Designing a minibinder against an Aliivibrio antirestriction protein

Our target was an antirestriction protein from an unclassified Aliivibrio, or possibly one domain of it. The site combined a helical face with a neighboring strand and loop, and the binder was a 79-residue miniprotein.

The target sequence: MFHKMAPTAYLILESNIYNFASKYIKDYDGGSWNFEEIEDVWYAYPHIGECVLFNPNNYFEETVDEKIAGLAITMYTYNQLAWHYHGTNNVLCEFFIDRYYTLREHCNSAEIFRFLD

The starting binder: MLTKVALRMIAVILARALAESDLSPEQFRERFERAVRDAERNGGKLEFSRPADQPGQPPSEAELRAAEAFEDLVEEYSQ

Predicted structure:
């Protein structure tokens, strides 16, 4: 059961990461992405160098490097998907929220915390 | 050696690339094994190109079925 949910969760995650990247990274135009792991939780980042990451909901707007932007978008995505599935698919909700908090426990970036605030 | 998470990301990438293909189970396995070898050569890092004008889309039924077919390979290679 759980192993069959993981491909679905990662397909959903990947799609939403790129959607949020197009919304919150200024002038994002696609391209190559890399994947890395922190404590067995992966995140993605675009191979774009320095970029402007912004969140209009809390007025964050800062120039950051690609790994900071990617990690911020990935964490945002995990959190948004957990919220989306809360009460409707608790398996997916738990999958995403557990990964969000794992990344949050190991994230040391003030920029990311301000972006997510 | 790749983590199970990395193997599942390979499965996701291939499922999107091959969802509409007419490949045999043996051809799916060969594509998976090639992707694993490529990732191991790259130090375990996965890299792919996303089309520039295609924002993220919800998974299709074909993508989901392909991803489920790769899951048995993920379990096999994570042993």
């Amino acid at each position: 059961m759980f192993h069959k949910m993981a491909p679905t969760a990662y397909l959903i995650l990947e799609s939403n990461i790129y959607n949020f990247a197009s919304k919150y990274i200024k002038d994002y135009d696609g391209g190559s992405w890399n994947f890395e792991e922190i404590e067995d939780v992966w995140y993605a980042y675009p191979h774009i160098g320095e970029c402007v990451l912004f969140n209009p909901n809390n007025y964050f707007e800062e120039t950051v490097d690609e790994k900071i932007a990617g990690l911020a978008i990935t964490m945002y995505t995990y959190n948004q998907l957990a919220w989306h599935y809360h009460g409707t698919n608790n398996v997916l909700c738990e999958f995403f929220i557990d990964r969000y908090y794992t990344l949050r426990e190991h994230c040391n970036s003030a920029e990311i915390f301000r972006f997510l605030d | 050696m790749l983590t199970k998470v990395a193997l599942r990301m390979i499965a996701v990438i291939l499922a999107r690339a091959l969802a509409e293909s007419d490949l045999s189970p043996e051809q799916f396995r060969e594509r998976f094994e090639r992707a694993v070898r490529d990732a191991e050569r790259n130090g375990g890092k996965l890299e792919f190109s996303r089309p520039a004008d295609q924002p993220g889309q919800p998974p299709s039924e074909a993508e989901l079925r392909a991803a489920e077919a790769f899951e048995d390979l993920v379990e096999e290679y994570s042993q």

Every structure here was computed, and every verdict on binding was a prediction from those models, not a measurement.

At the start, the binder's first helix lay against the target's Tyr10, Leu11 and Trp42, and a binder strand paired with target Trp33. A long loop and the third helix covered more of the helical face. Each variant was compared with the baseline, meaning the best design up to that point.

1. The binder bearing arginine 8 to alanine was predicted to engage the target far more tightly than the starting design. In the first helix, Arg8 had rested against the target's Ala6 and Tyr10 without forming a salt bridge. Alanine kept those neighbors and added target Pro7, which binder Ala11 and Val12 now reached too, although some contacts elsewhere were lost. Removing a long, charged side chain probably let the helix settle onto this nonpolar patch. This variant became the baseline.

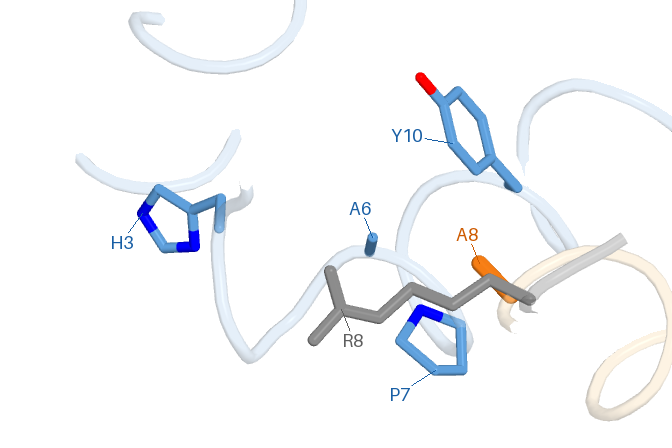
Arginine 8 to alanine, with the old side chain in gray, the new one in orange, and target residues including Ala6, Pro7 and Tyr10 in blue. Only one of the repeated predictions is pictured each time, with dashes for its possible hydrogen bonds; the discussion ignores those that don't recur across predictions.

2. Valine 12 to phenylalanine, with glutamine 57 to leucine, greatly impaired predicted binding. Phe12 kept valine's contacts with target Pro7, Tyr10 and Leu11 and added Glu14, while loop residue 57 kept its backbone hydrogen bond to target Ser15. However, binder Arg50 lost its backbone bond to target Gly31, and binder Pro59 drew away from Ser15. The larger ring may have shifted the binder, but neither mutation was tried alone.

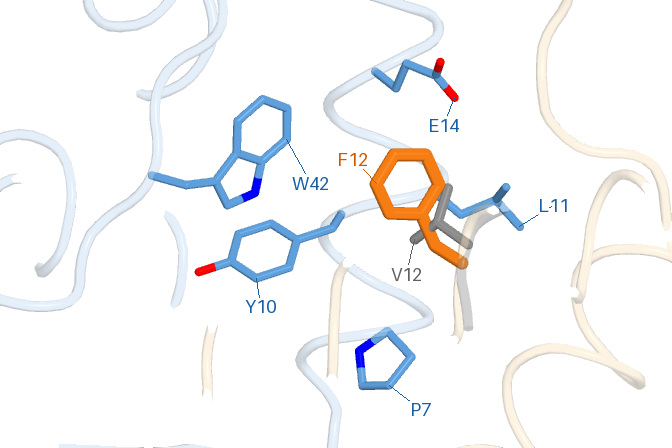
Valine 12 to phenylalanine, beside target Pro7, Tyr10, Leu11 and Glu14.

3. When glutamate 47 was changed to serine, computed binding stayed about where it was. This strand position exchanged a hydrogen bond to target His47 for contact with target Asn34, and binder Gln57 lost its backbone bond to Ser15. Neither bond appeared essential, and the baseline stood.

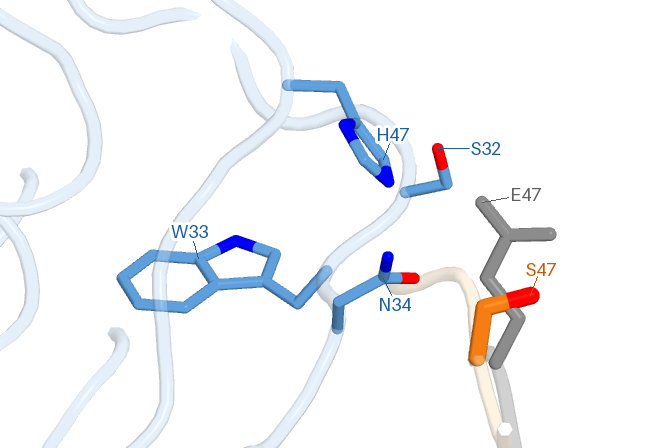
Glutamate 47 to serine, with target Ser32, Trp33, Asn34 and His47.

4. In the model, glutamate 47 to methionine plus proline 59 to serine rendered the binder far less sticky toward the target. Met47 lost the His47 bond and only grazed the target's strand. In the binder's loop, Pro59 had nestled against target Leu11, Ile12 and Ser15. Serine hydrogen-bonded to Ser15 and the Leu11 backbone but let go of Ile12, and binder Gly56 lost its bond to target Asn19. Perhaps new hydrogen bonds could not replace proline's rigid, nonpolar ring, though this pair could not establish that.

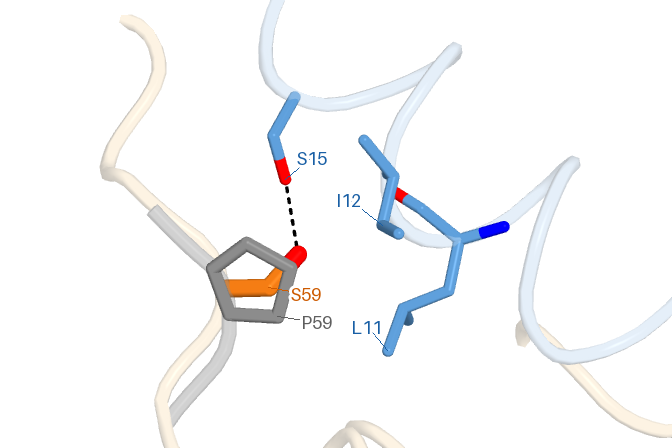
Proline 59 to serine, beside target Leu11, Ile12 and Ser15.

5. The binder bearing proline 55 to leucine was expected to hold the target about as tightly as the baseline. This loop proline had only brushed target Asn19 and Ser22, whereas leucine lay against Tyr18, Tyr28 and Gly30. Binder Gln57 again lost its bond to Ser15. The extra packing brought no clear benefit, and the mutation was not kept.

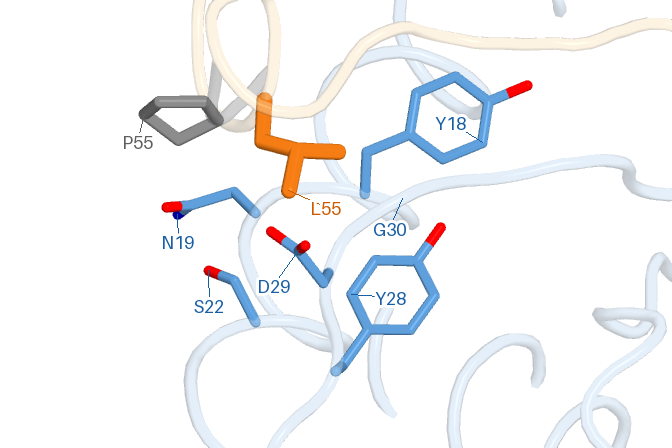
Proline 55 to leucine, among target Tyr18, Asn19, Ser22, Tyr28 and Gly30.

6. Arginine 50 to alanine, with serine 78 to tyrosine, was predicted to impair binding. In the loop, Ala50 preserved the contact with target Tyr18 and the backbone bond to Gly31. Near the end of the third helix, Ser78 had skimmed target Phe2, and tyrosine found no lasting partner. Binder Gly56 lost its bond to target Asn19, which may have mattered, but contacts at the mutated positions explained little.

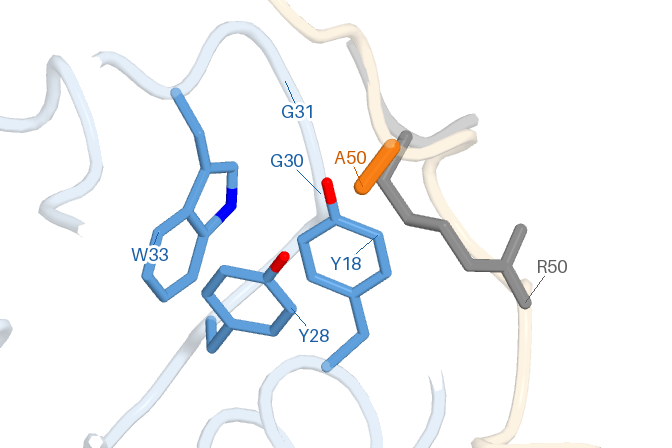
Arginine 50 to alanine, near target Tyr18, Gly31 and Trp33.

7. With glutamate 47 changed to methionine and serine 49 to tyrosine, modeled binding stayed roughly level. Along the binder's strand, Met47 traded target His47 for Ser32, while residue 49 moved from Ser32 to Gly31. Neither mutation was kept. Since methionine was tolerated here, suspicion for the fourth variant fell more on the loss of Pro59.

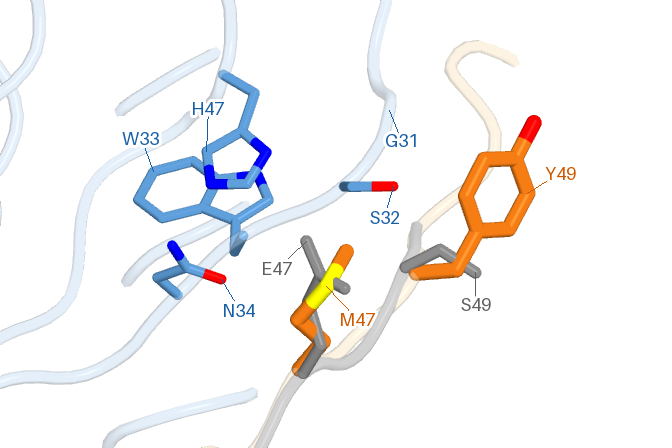
Glutamate 47 to methionine and serine 49 to tyrosine, with target Gly31, Ser32 and His47.

8. Arginine 16 to lysine left the binder, by prediction, about as sticky as the baseline, which stayed in place. From the first helix, lysine kept arginine's contact with target Leu11 and its salt bridge to Glu14, but lost the hydrogen bond to Ser15. A positive charge on a long side chain seemed to be enough.

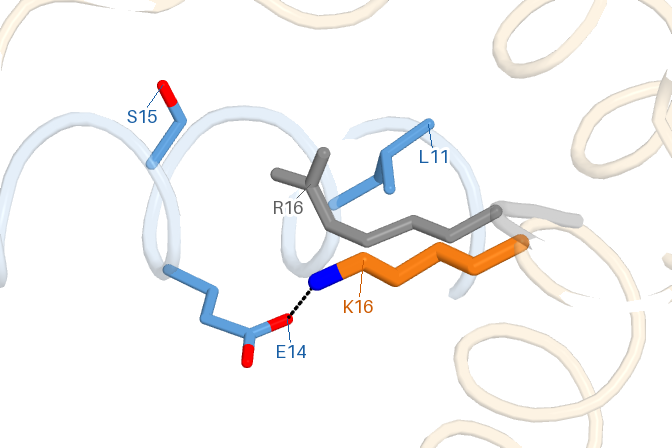
Arginine 16 to lysine, facing target Leu11, Glu14 and Ser15.

9. The binder carrying glutamate 47 to aspartate was computed to engage the target about as tightly as the baseline. The shorter acid lost the bond to target His47 and scarcely reached Asn34, and binder Gln57's bond to Ser15 disappeared again. Position 47 looked permissive, and glutamate remained.

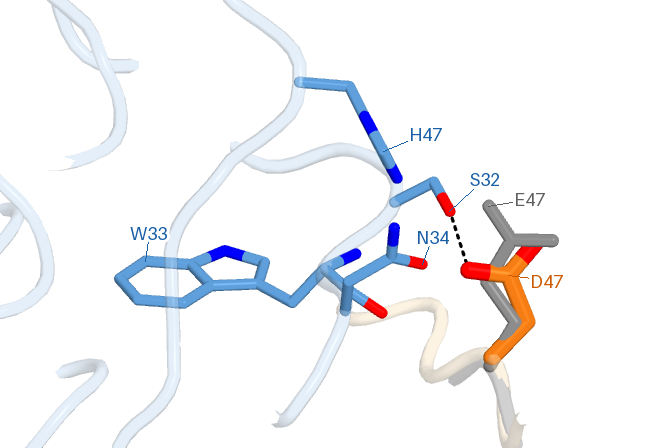
Glutamate 47 to aspartate, near target Asn34 and His47.

10. Leucine 46 to valine, with alanine 67 to histidine, severely impaired predicted binding. On the binder's strand, Leu46 had leaned on target Phe35, while Ala67 in the third helix had sat at the fringe of target Pro7, Thr8 and Leu11. The variant could not be placed reliably on the target, so its contacts were unknown. Valine may have been too short, histidine too bulky, or both.

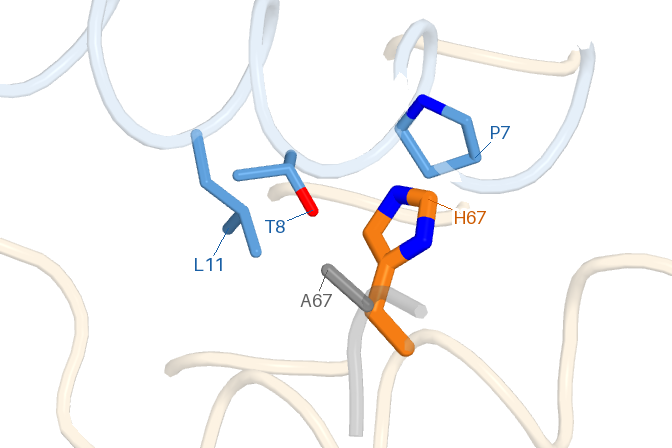
Alanine 67 to histidine, with target Pro7, Thr8 and Leu11.

11. When valine 5 was changed to lysine, predicted binding went down sharply. In the first helix, Val5 had fitted against target Glu37, Asp40 and Trp42. You might expect those acids to welcome a lysine, yet no trustworthy arrangement of the complex emerged. The likeliest reading was that this spot beside the tryptophan needed a compact, nonpolar side chain more than a complementary charge.

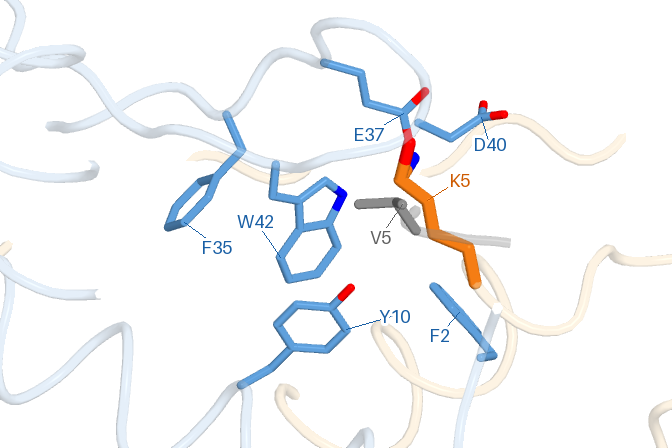
Valine 5 to lysine, among target Glu37, Asp40 and Trp42.

12. In the model, serine 49 to asparagine made the binder neither noticeably more nor less sticky. Serine had rested on target Ser32, while asparagine made only glancing contact with Gly31 and Ser32. Like the earlier tyrosine, this suggested that the side chain here contributed little. The baseline was unchanged.

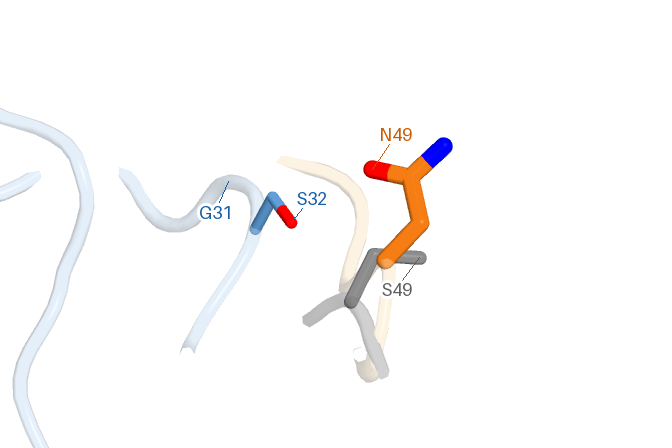
Serine 49 to asparagine, beside target Gly31 and Ser32.

13. The binder bearing glutamate 63 to threonine and glutamate 71 to tyrosine was predicted to engage the target far less tightly. Both positions lay in the third helix. Glu63 had only skirted target Leu11, but Glu71 had lain against Lys4, Met5 and Pro7 and hydrogen-bonded to Thr8. The variant had no dependable bound structure. Losing Glu71 was the more plausible cause, although the mutations were not separated.

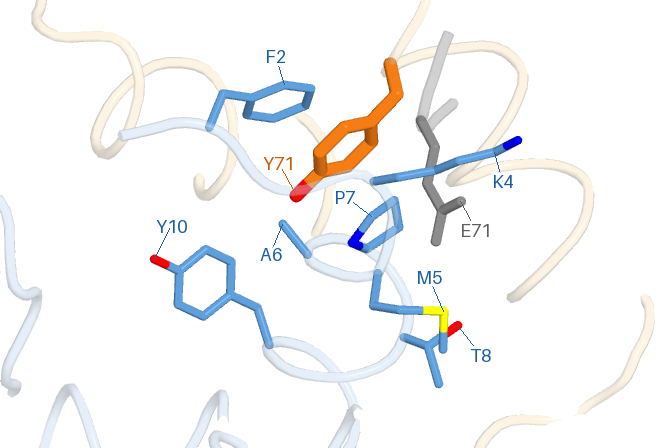
Glutamate 71 to tyrosine, with target Lys4, Met5, Pro7 and Thr8.

14. Glycine 56 to serine, with proline 58 to glutamine, was predicted to improve binding. Gly56 had made a backbone hydrogen bond to target Asn19; serine instead rested against Asn19 and bonded to the backbone of Ser15. Pro58 had hardly met Ser15, whereas glutamine hydrogen-bonded to target Asn16. Binder Gln57 lost its bond to Ser15. Polar loop side chains seemed to suit this polar stretch of target helix, though neither could take the credit alone. Both joined Ala8 in the new baseline.

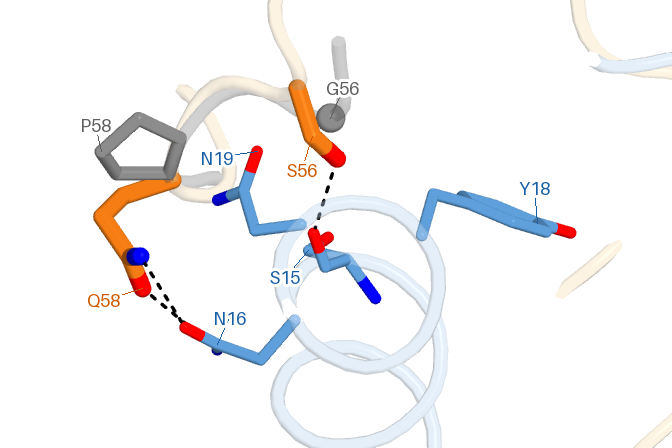
Glycine 56 to serine and proline 58 to glutamine, facing target Ser15, Asn16 and Asn19.

15. When glutamate 63 was changed to aspartate, computed binding went down. Either side chain only grazed target Leu11, so the contacts did not explain the loss. Aspartate generally suits helices less well than glutamate, which might have mattered in the third helix.

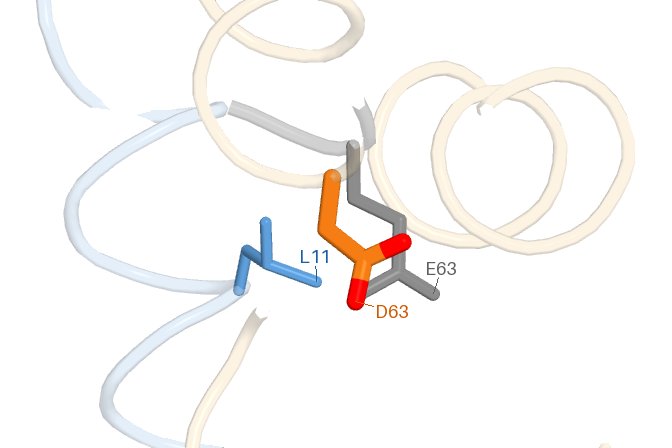
Glutamate 63 to aspartate, near target Leu11.

16. Serine 56 to phenylalanine rendered the modeled binder less sticky toward the target. The ring lay against target Ser15 and Asn16, but serine's bond to the Ser15 backbone and its contact with Asn19 were gone. Binder Gln58 also lost its bond to Asn16. A bulky, nonpolar group apparently disturbed its neighbor's polar contact as well as giving up its own.

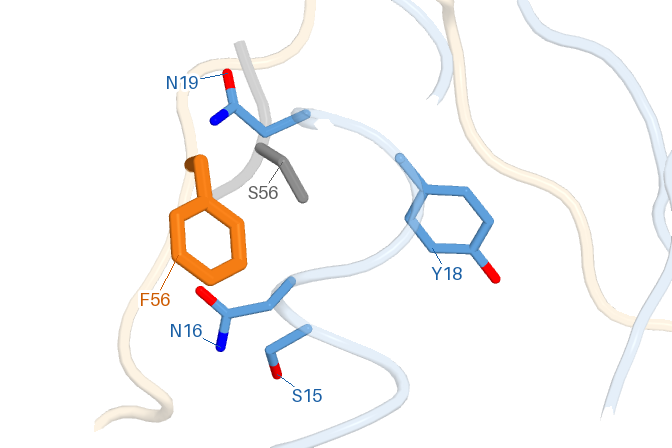
Serine 56 to phenylalanine, beside target Ser15, Asn16 and Asn19.

The best design overall was the fourteenth variant, which carried arginine 8 to alanine, glycine 56 to serine and proline 58 to glutamine. It was predicted to bind far better than the start, and its interface was modeled with confidence.

Its sequence: MLTKVALAMIAVILARALAESDLSPEQFRERFERAVRDAERNGGKLEFSRPADQPSQQPSEAELRAAEAFEDLVEEYSQ

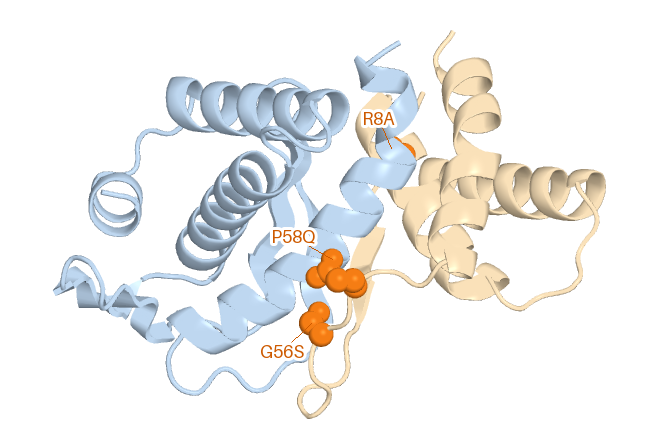
The final complex, with the target in pale blue, the binder in pale orange, and the mutated side chains Ala8, Ser56 and Gln58 as orange spheres.

So what did this target want from a binder? In the first helix, the predictions favored compact, nonpolar side chains: Ala8 and Val12 against target Pro7 and Tyr10, and Val5 against Trp42. Binder Met9, never varied, and Leu46 covered target Phe35. Position 16 accepted either arginine or lysine opposite target Glu14. Binder residues 48 and 50 held target Trp33 and Gly31 through backbone hydrogen bonds, while positions 47 and 49 tolerated several side chains.

In the loop, the predictions favored a small polar Ser56 together with Gln58, facing target Ser15, Asn16 and Asn19. They also supported keeping Pro59 against target Leu11 and Ile12, and Glu71 beside target Thr8, although that evidence, like that for Val12 and Leu46, came only from paired mutations.

The predictions argued against arginine at binder position 8, lysine at 5, phenylalanine at 56 and aspartate at 63, and less certainly against large rings at 12, 67 and 71. Added bulk alone earned no predicted gain. The models preferred a close fit on the target's nonpolar patches and hydrogen-bonding partners along its polar stretch of helix.